The target was the bromo domain of the Drosophila melanogaster Bromodomain-containing protein homolog: LQLNPLEAALNKLLDALEARDSMQIFREPVDTSEVPDYTDIVKQPMDLGTMRAKLKECQYNSLEQLEADFDLMIQNCLAYNNKDTVFYRAGIRMRDQAAPLFVQV

The starting design was an 81-residue minibinder: SLKALAEEVLKAQRIFRTGQPQGEEYSEKAQELVKLQYEFLEQIGLDKGFENVNVNDLDQFEAMFKAAHDNAEAYLAAVNQ

This is the structural model for those sequences.
């Protein structure tokens, strides 16, 4: 099967986002067994691994849909984490570093 | 053993990043992780520059995390062949 151009571009974008996530903070869901109050604050968890699974299942029909999930992932990070942690700071940096990647797709 | 230490590093890193400790717990958990990462890097001779990582400095903590992760995964891949 040939990948369509959108799927190929979105896979490349996810690769670039993952490359900027050196502490792997965004690679998989927060472990709610270790963080039982997480879903009290974050109603719709999102992470890069979930985004890649959704892409593989053909759930993205546009860049804007994937960007919406990325923005959700960042907002969850900033909503849950205290500003004095590397998690919050990584969220801010990821948001800022990713902005030009979405323009260039 | 070095294999067990590499496995422990990867497990501890996953617990830290998916557990996202906050408040007073953050410093304790981050320092515990860095201590374990340093022990592993020292065993493989790659500890230079990681003696005094500031867990509140994103760049320093990232560098430590990446070095420990990449080398632990490489070691385990080699041993498990």
């Amino acid at each position: 099967l040939q990948l369509n151009p959108l799927e190929a571009a979105l896979n490349k974008l996810l690769d670039a986002l993952e490359a900027r996530d050196s502490m792997q903070i965004f690679r998989e869901p927060v472990d709610t067994s270790e963080v039982p109050d997480y879903t009290d604050i974050v109603k719709q968890p999102m992470d890069l691994g979930t985004m890649r699974a959704k892409l593989k299942e053909c759930q993205y029909n546009s860049l804007e849909q994937l960007e919406a999930d990325f923005d959700l992932m960042i907002q969850n990070c900033l909503a849950y984490n205290n500003k004095d942690t590397v998690f919050y700071r990584a969220g801010i940096r990821m948001r800022d570093q990713a902005a030009p990647l979405f323009v260039q797709v | 053993s070095l294999k067990a230490l590499a496995e422990e590093v990867l497990k501890a890193q996953r617990i830290f990043r998916t557990g996202q400790p906050q408040g007073e717990e953050y410093s304790e958990k981050a320092q515990e992780l860095v201590k374990l990462q340093y022990e592993f890097l020292e065993q493989i001779g790659l500890d230079k520059g990681f003696e005094n990582v500031n867990v509140n400095d994103l760049d320093q903590f990232e560098a430590m995390f990446k070095a420990a992760h990449d080398n632990a995964e490489a070691y385990l891949a080699a041993v498990n062949q």

The site had two parts. A target loop from Ser22 to Val35 mixed hydrophobic side chains with acidic ones such as Glu28, while the stretch from Tyr80 to Arg93 offered polar Asn81 and Asn82, greasy Val86 and Phe87, and basic Arg89 and Arg93. All structures and binding effects described here were predicted, not measured. Each trial edited the binder's working design, the best version so far.

Trial 1 put leucine in place of Tyr26, which lay against target Thr85, Val86 and Phe87 and hydrogen-bonded to the Val86 backbone. The modelled interface deteriorated. Leucine kept only the Thr85 contact, probably because it lacked tyrosine's reach and hydroxyl.

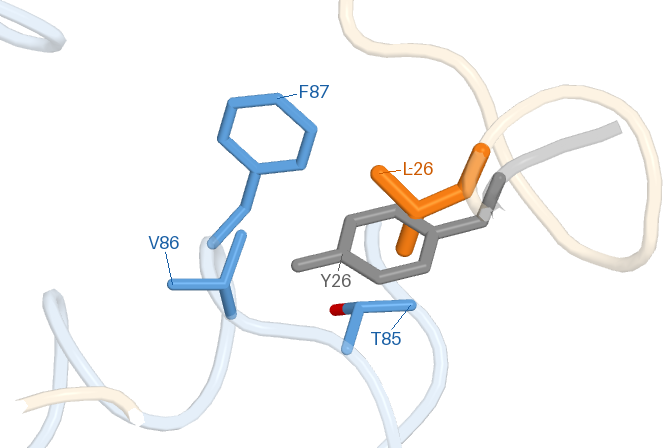
Leucine (orange) in place of Tyr26 (gray), with target Thr85, Val86 and Phe87 (blue). Throughout, dashed lines are the polar contacts of just the one model drawn; the text counts only contacts that most of the models share.

Trial 2 combined tryptophan in place of Thr18, which touched target Glu28 and shared a backbone hydrogen bond with Asp31, and leucine in place of Glu62, which met target Ser22, Met23 and Arg93. The pair underperformed in silico. The binder shifted, tryptophan settled against target Val30, Val35 and Tyr80, and leucine kept only Met23, losing the Arg93 salt bridge. Either edit could have been responsible.

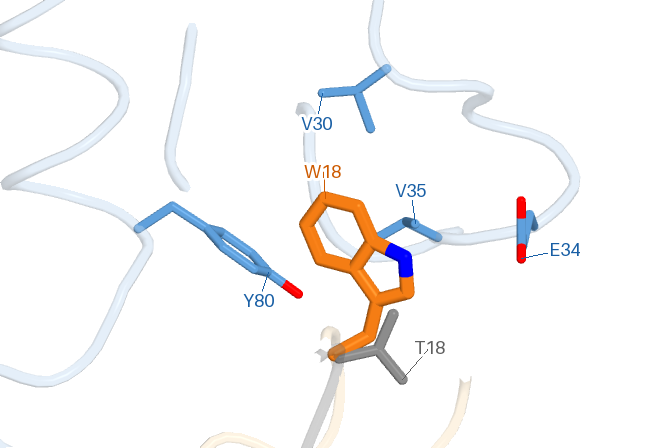
Tryptophan in place of Thr18, with target Val30, Glu34, Val35 and Tyr80 and the old binder overlaid on the new pose.

Trial 3 tried alanine in place of Gln22, a loop residue that rested on target Tyr80 and hydrogen-bonded to Asn81 and the Asn82 backbone. The modelled interface deteriorated. Alanine only grazed Asn82, suggesting that glutamine's length and amide mattered.

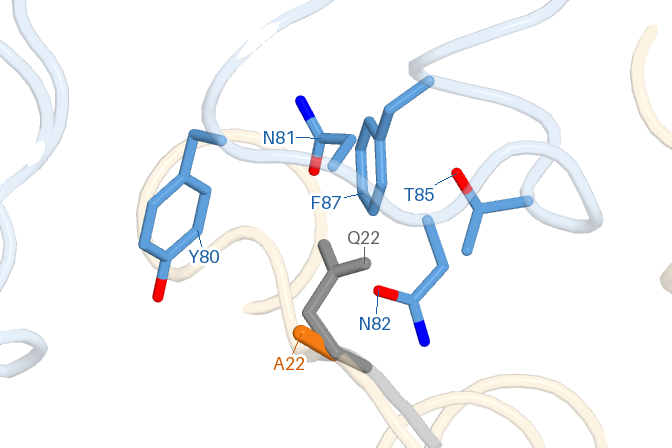
Alanine in place of Gln22, beside target Tyr80, Asn81 and Asn82.

Trial 4 placed valine in place of Lys66, a third-helix residue without a consistent target contact. This outperformed the working design in silico and was carried forward. Valine nestled against target Ser22, and binder Arg17 gained contact with target Ile25. A compact side chain may have fitted this edge better than a flexible, charged one.

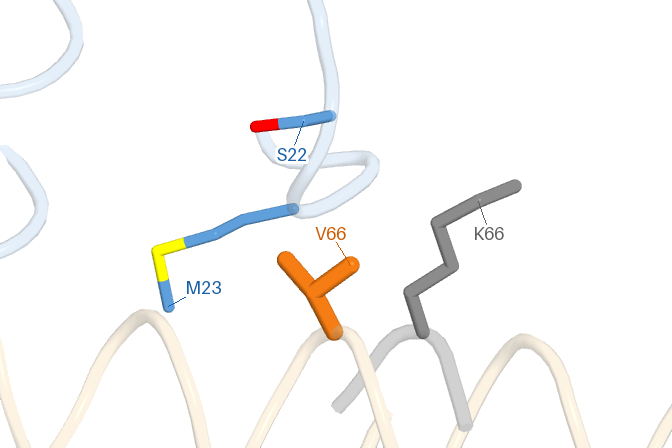
Valine in place of Lys66, near target Ser22 and Met23.

Trial 5 introduced isoleucine in place of Gln22, still bonded to target Asn81 and Asn82, and serine in place of Leu58, which now leaned on target Val86 and Arg89. The variant underperformed in silico. Serine hydrogen-bonded to Arg89 but left Val86, while isoleucine touched only Tyr80. Losing glutamine's bonds probably contributed.

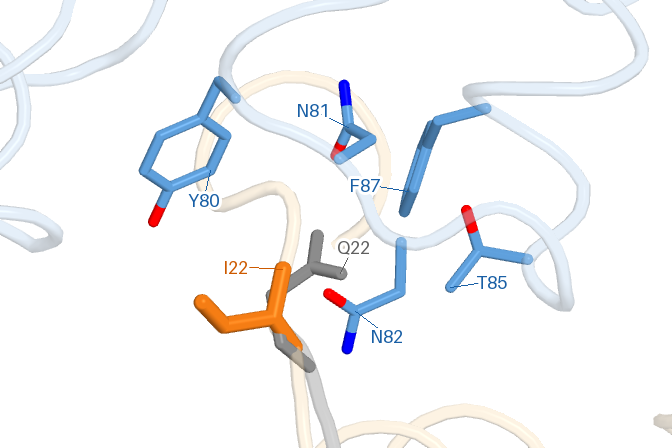
Isoleucine in place of Gln22, with target Tyr80, Asn81 and Asn82.

Trial 6 used glutamine in place of both Pro21, which sat on target Phe87, and Leu58, which touched target Val86 and Arg89. The modelled interface deteriorated sharply. Binder Gln58 kept those contacts and added a hydrogen bond to the Val86 backbone, but Gln21 merely brushed target Thr85 and Phe87. That made the loss of rigid proline the likelier cause.

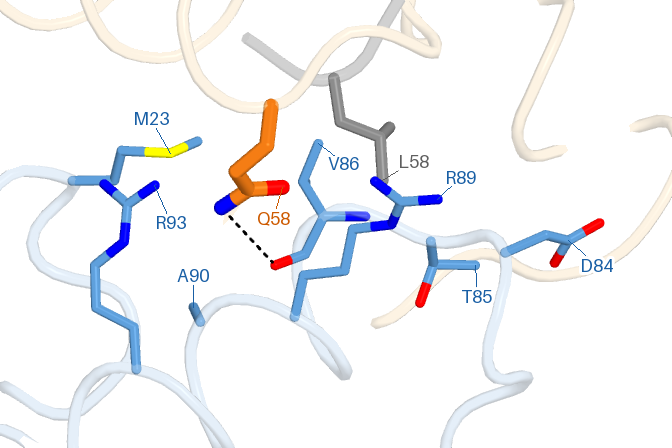
Glutamine in place of Leu58, with target residues including Val86 and Arg89.

Trial 7 paired asparagine in place of Leu58, on target Val86 and Arg89, with tryptophan in place of Glu62, which hydrogen-bonded to target Ser22, touched Met23 and salt-bridged Arg93. Together they underperformed in silico. Asparagine retained leucine's neighbours, while tryptophan spread across Met23, Arg89, Ala90 and Arg93. Extra packing may not have repaid the lost polar bonds.

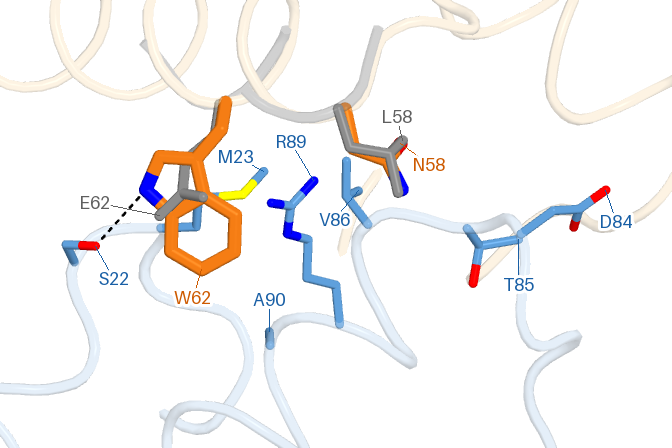
Tryptophan in place of Glu62 and asparagine in place of Leu58, near target Met23, Val86 and Arg89.

Trial 8 tested leucine in place of Gln22, the partner of target Asn81 and Asn82, and tryptophan in place of Leu58, beside target Val86 and Arg89. The modelled interface deteriorated. Tryptophan traded Val86 for Asp84, and leucine met only Tyr80. Again, the missing amide was a plausible cost.

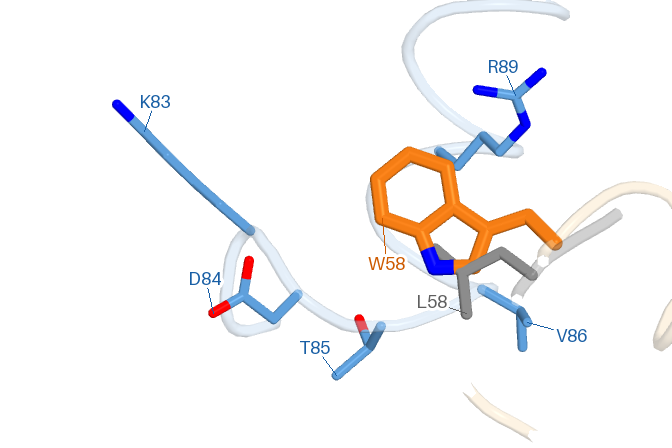
Tryptophan in place of Leu58, with target Asp84, Val86 and Arg89.

Trial 9 brought alanine in place of Gln60, which had no regular target partner, and tyrosine in place of Phe65, which lay on target Met23. The modelled interface improved, and both edits were kept. Tyrosine preserved the packing and hydrogen-bonded to the Met23 backbone, while binder Phe16 took over from Tyr26 in packing against target Val86. The added hydroxyl offered an explanation, though neither edit was tested alone.

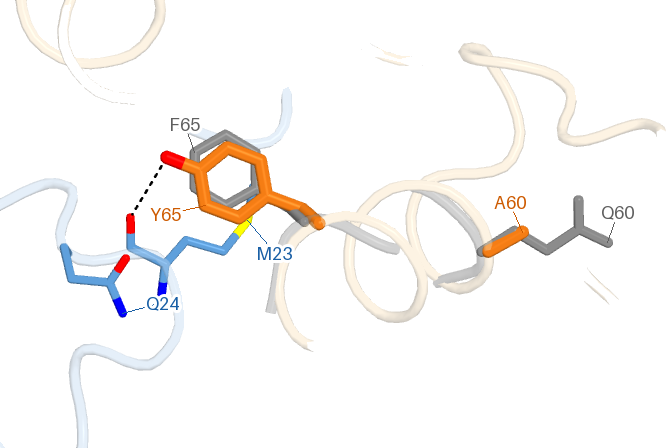
Tyrosine in place of Phe65 and alanine in place of Gln60, with target Met23 and Gln24.

Trial 10 put lysine in place of Arg17, which touched target Ile25, hydrogen-bonded to the Gln24 backbone and salt-bridged Glu28. It underperformed in silico. Lysine made only glancing contacts, and binder Thr18 lost its hold on target Glu28 and Asp31. Charge alone apparently could not replace arginine's broad, hydrogen-bonding tip.

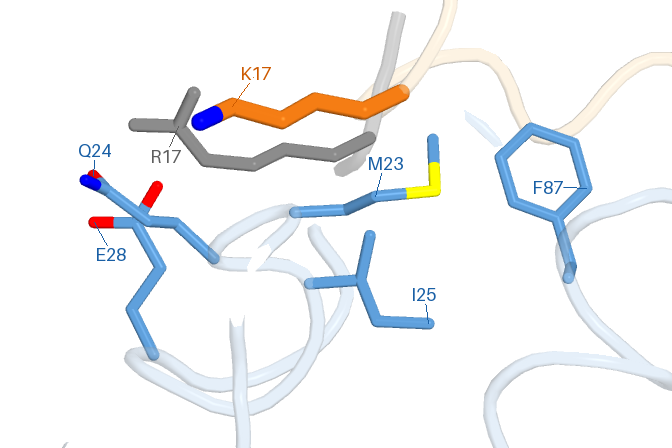
Lysine in place of Arg17, beside target Gln24, Ile25 and Glu28.

Trial 11 combined histidine in place of Arg17, the link to target Gln24 and Glu28, with arginine in place of Tyr26, which engaged target Thr85, Phe87 and the Val86 backbone. The modelled interface deteriorated badly. Histidine touched Ile25 and Phe87 without the old polar bonds, and the new arginine found no lasting partner. Two anchors had probably weakened at once.

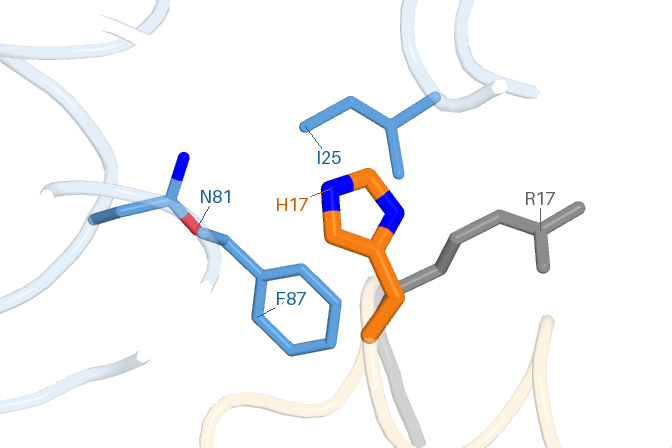
Histidine in place of Arg17, with target Ile25, Asn81 and Phe87 and the old binder overlaid on the new pose.

Trial 12 tried valine in place of Phe16, which covered target Val86 and Phe87, and methionine in place of Gln20, which touched target Val30 and Phe87 and hydrogen-bonded to Asn81. This underperformed in silico by a wide margin. Valine kept only Phe87, methionine skimmed Tyr80, and the binder's first helix lost contacts with target Glu28. Reduced packing and the missing amide may both have hurt.

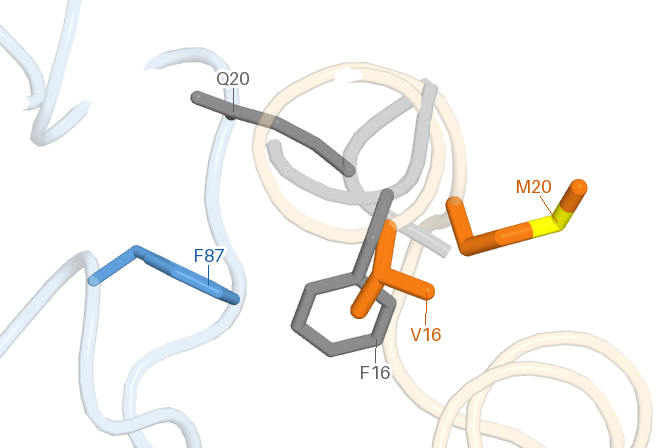
Methionine in place of Gln20 and valine in place of Phe16, with target Phe87 and the old binder overlaid on the new pose.

Trial 13 tested arginine in place of Leu58, then touching target Thr85, Val86 and Arg89. It performed about the same in silico and was not kept. Arginine retained those neighbours, reached Asp84 and hydrogen-bonded to the Lys83 backbone, gains perhaps offset by repulsion from target Arg89.

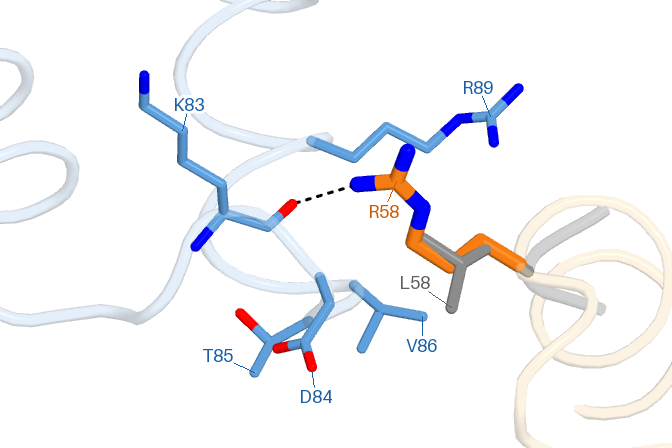
Arginine in place of Leu58, with target Lys83 through Val86 and Arg89.

Trial 14 paired tyrosine in place of Pro21, on target Phe87, with valine in place of Leu58, against target Thr85, Val86 and Arg89. The modelled interface deteriorated greatly. Valine kept those neighbours, but tyrosine hardly reached the target, and binder Arg17 lost its salt bridge to target Glu28. Suspicion again fell on removing proline, which may have shaped the loop.

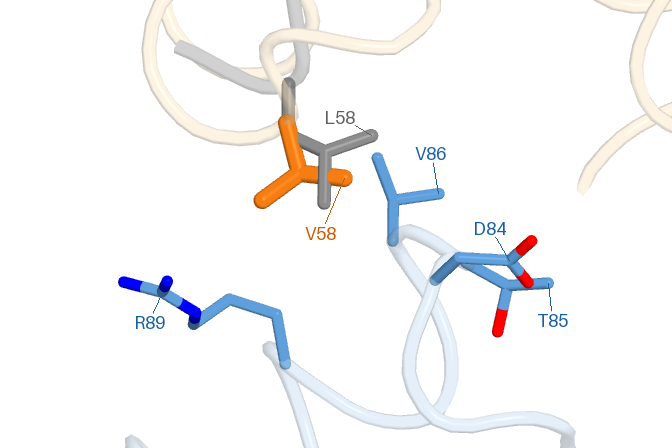
Valine in place of Leu58, near target Thr85, Val86 and Arg89.

Trial 15 introduced histidine in place of Gly19, which just brushed target Val35, and asparagine in place of Gln37, which lacked a stable target contact. The pair outperformed the working design in silico and replaced it. Histidine lay against target Glu34 and Val35, while asparagine stayed unengaged. Filling space beside the target loop plausibly helped, although the edits were not separated.

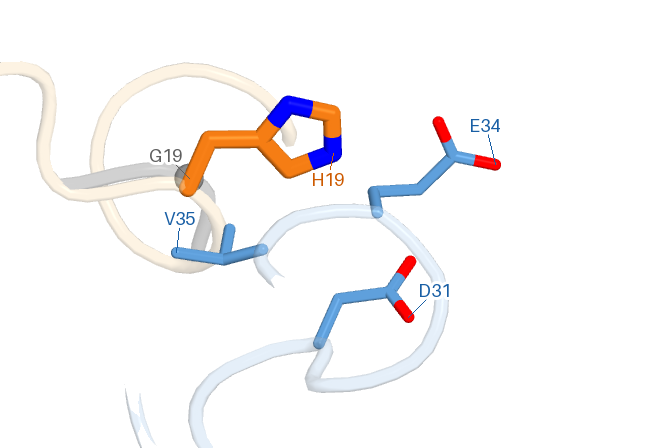
Histidine in place of Gly19, with target Asp31, Glu34 and Val35.

Trial 16 put arginine in place of Lys11 and lysine in place of Gln31, two binder residues with no persistent target contact. Performance in silico was essentially unchanged, so the working design stayed. Neither new side chain engaged the target, and some packing lost elsewhere carried no evident cost.

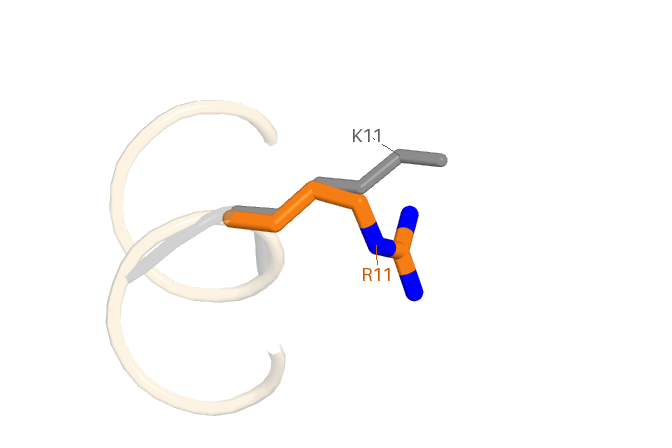
Arginine in place of Lys11, with no target residue close enough to draw.

The best design came from trial 15 and far outperformed the start in silico. It carried histidine in place of Gly19, asparagine in place of Gln37, alanine in place of Gln60, tyrosine in place of Phe65 and valine in place of Lys66.

Its sequence was: SLKALAEEVLKAQRIFRTHQPQGEEYSEKAQELVKLNYEFLEQIGLDKGFENVNVNDLDAFEAMYVAAHDNAEAYLAAVNQ

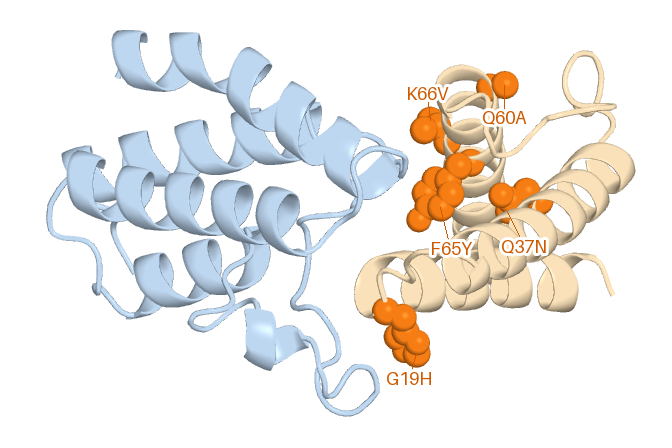
The final complex, with the target pale blue, the binder pale orange and changed side chains as orange spheres.

For this target, the predictions favored precise polar contacts around a hydrophobic patch. On the binder, that meant arginine at 17 for target Gln24 and Glu28, glutamine at 22 for target Asn81 and Asn82, and tyrosine at 26 for target Thr85 through Phe87. Paired edits also suggested keeping binder Phe16, Gln20 and Pro21 around target Phe87, and an acidic residue at 62 facing the target's arginines.

At the edges, the favored design had compact valine at 66 against target Ser22, tyrosine at 65 bonding to the Met23 backbone, and histidine at 19 against Glu34 and Val35, the latter two edits supported only in pairs. Binder position 58 accepted leucine or arginine. The predictions argued against trading hydrogen-bonding side chains for hydrophobic ones, treating lysine as equivalent to Arg17, or, more tentatively, removing the loop's proline.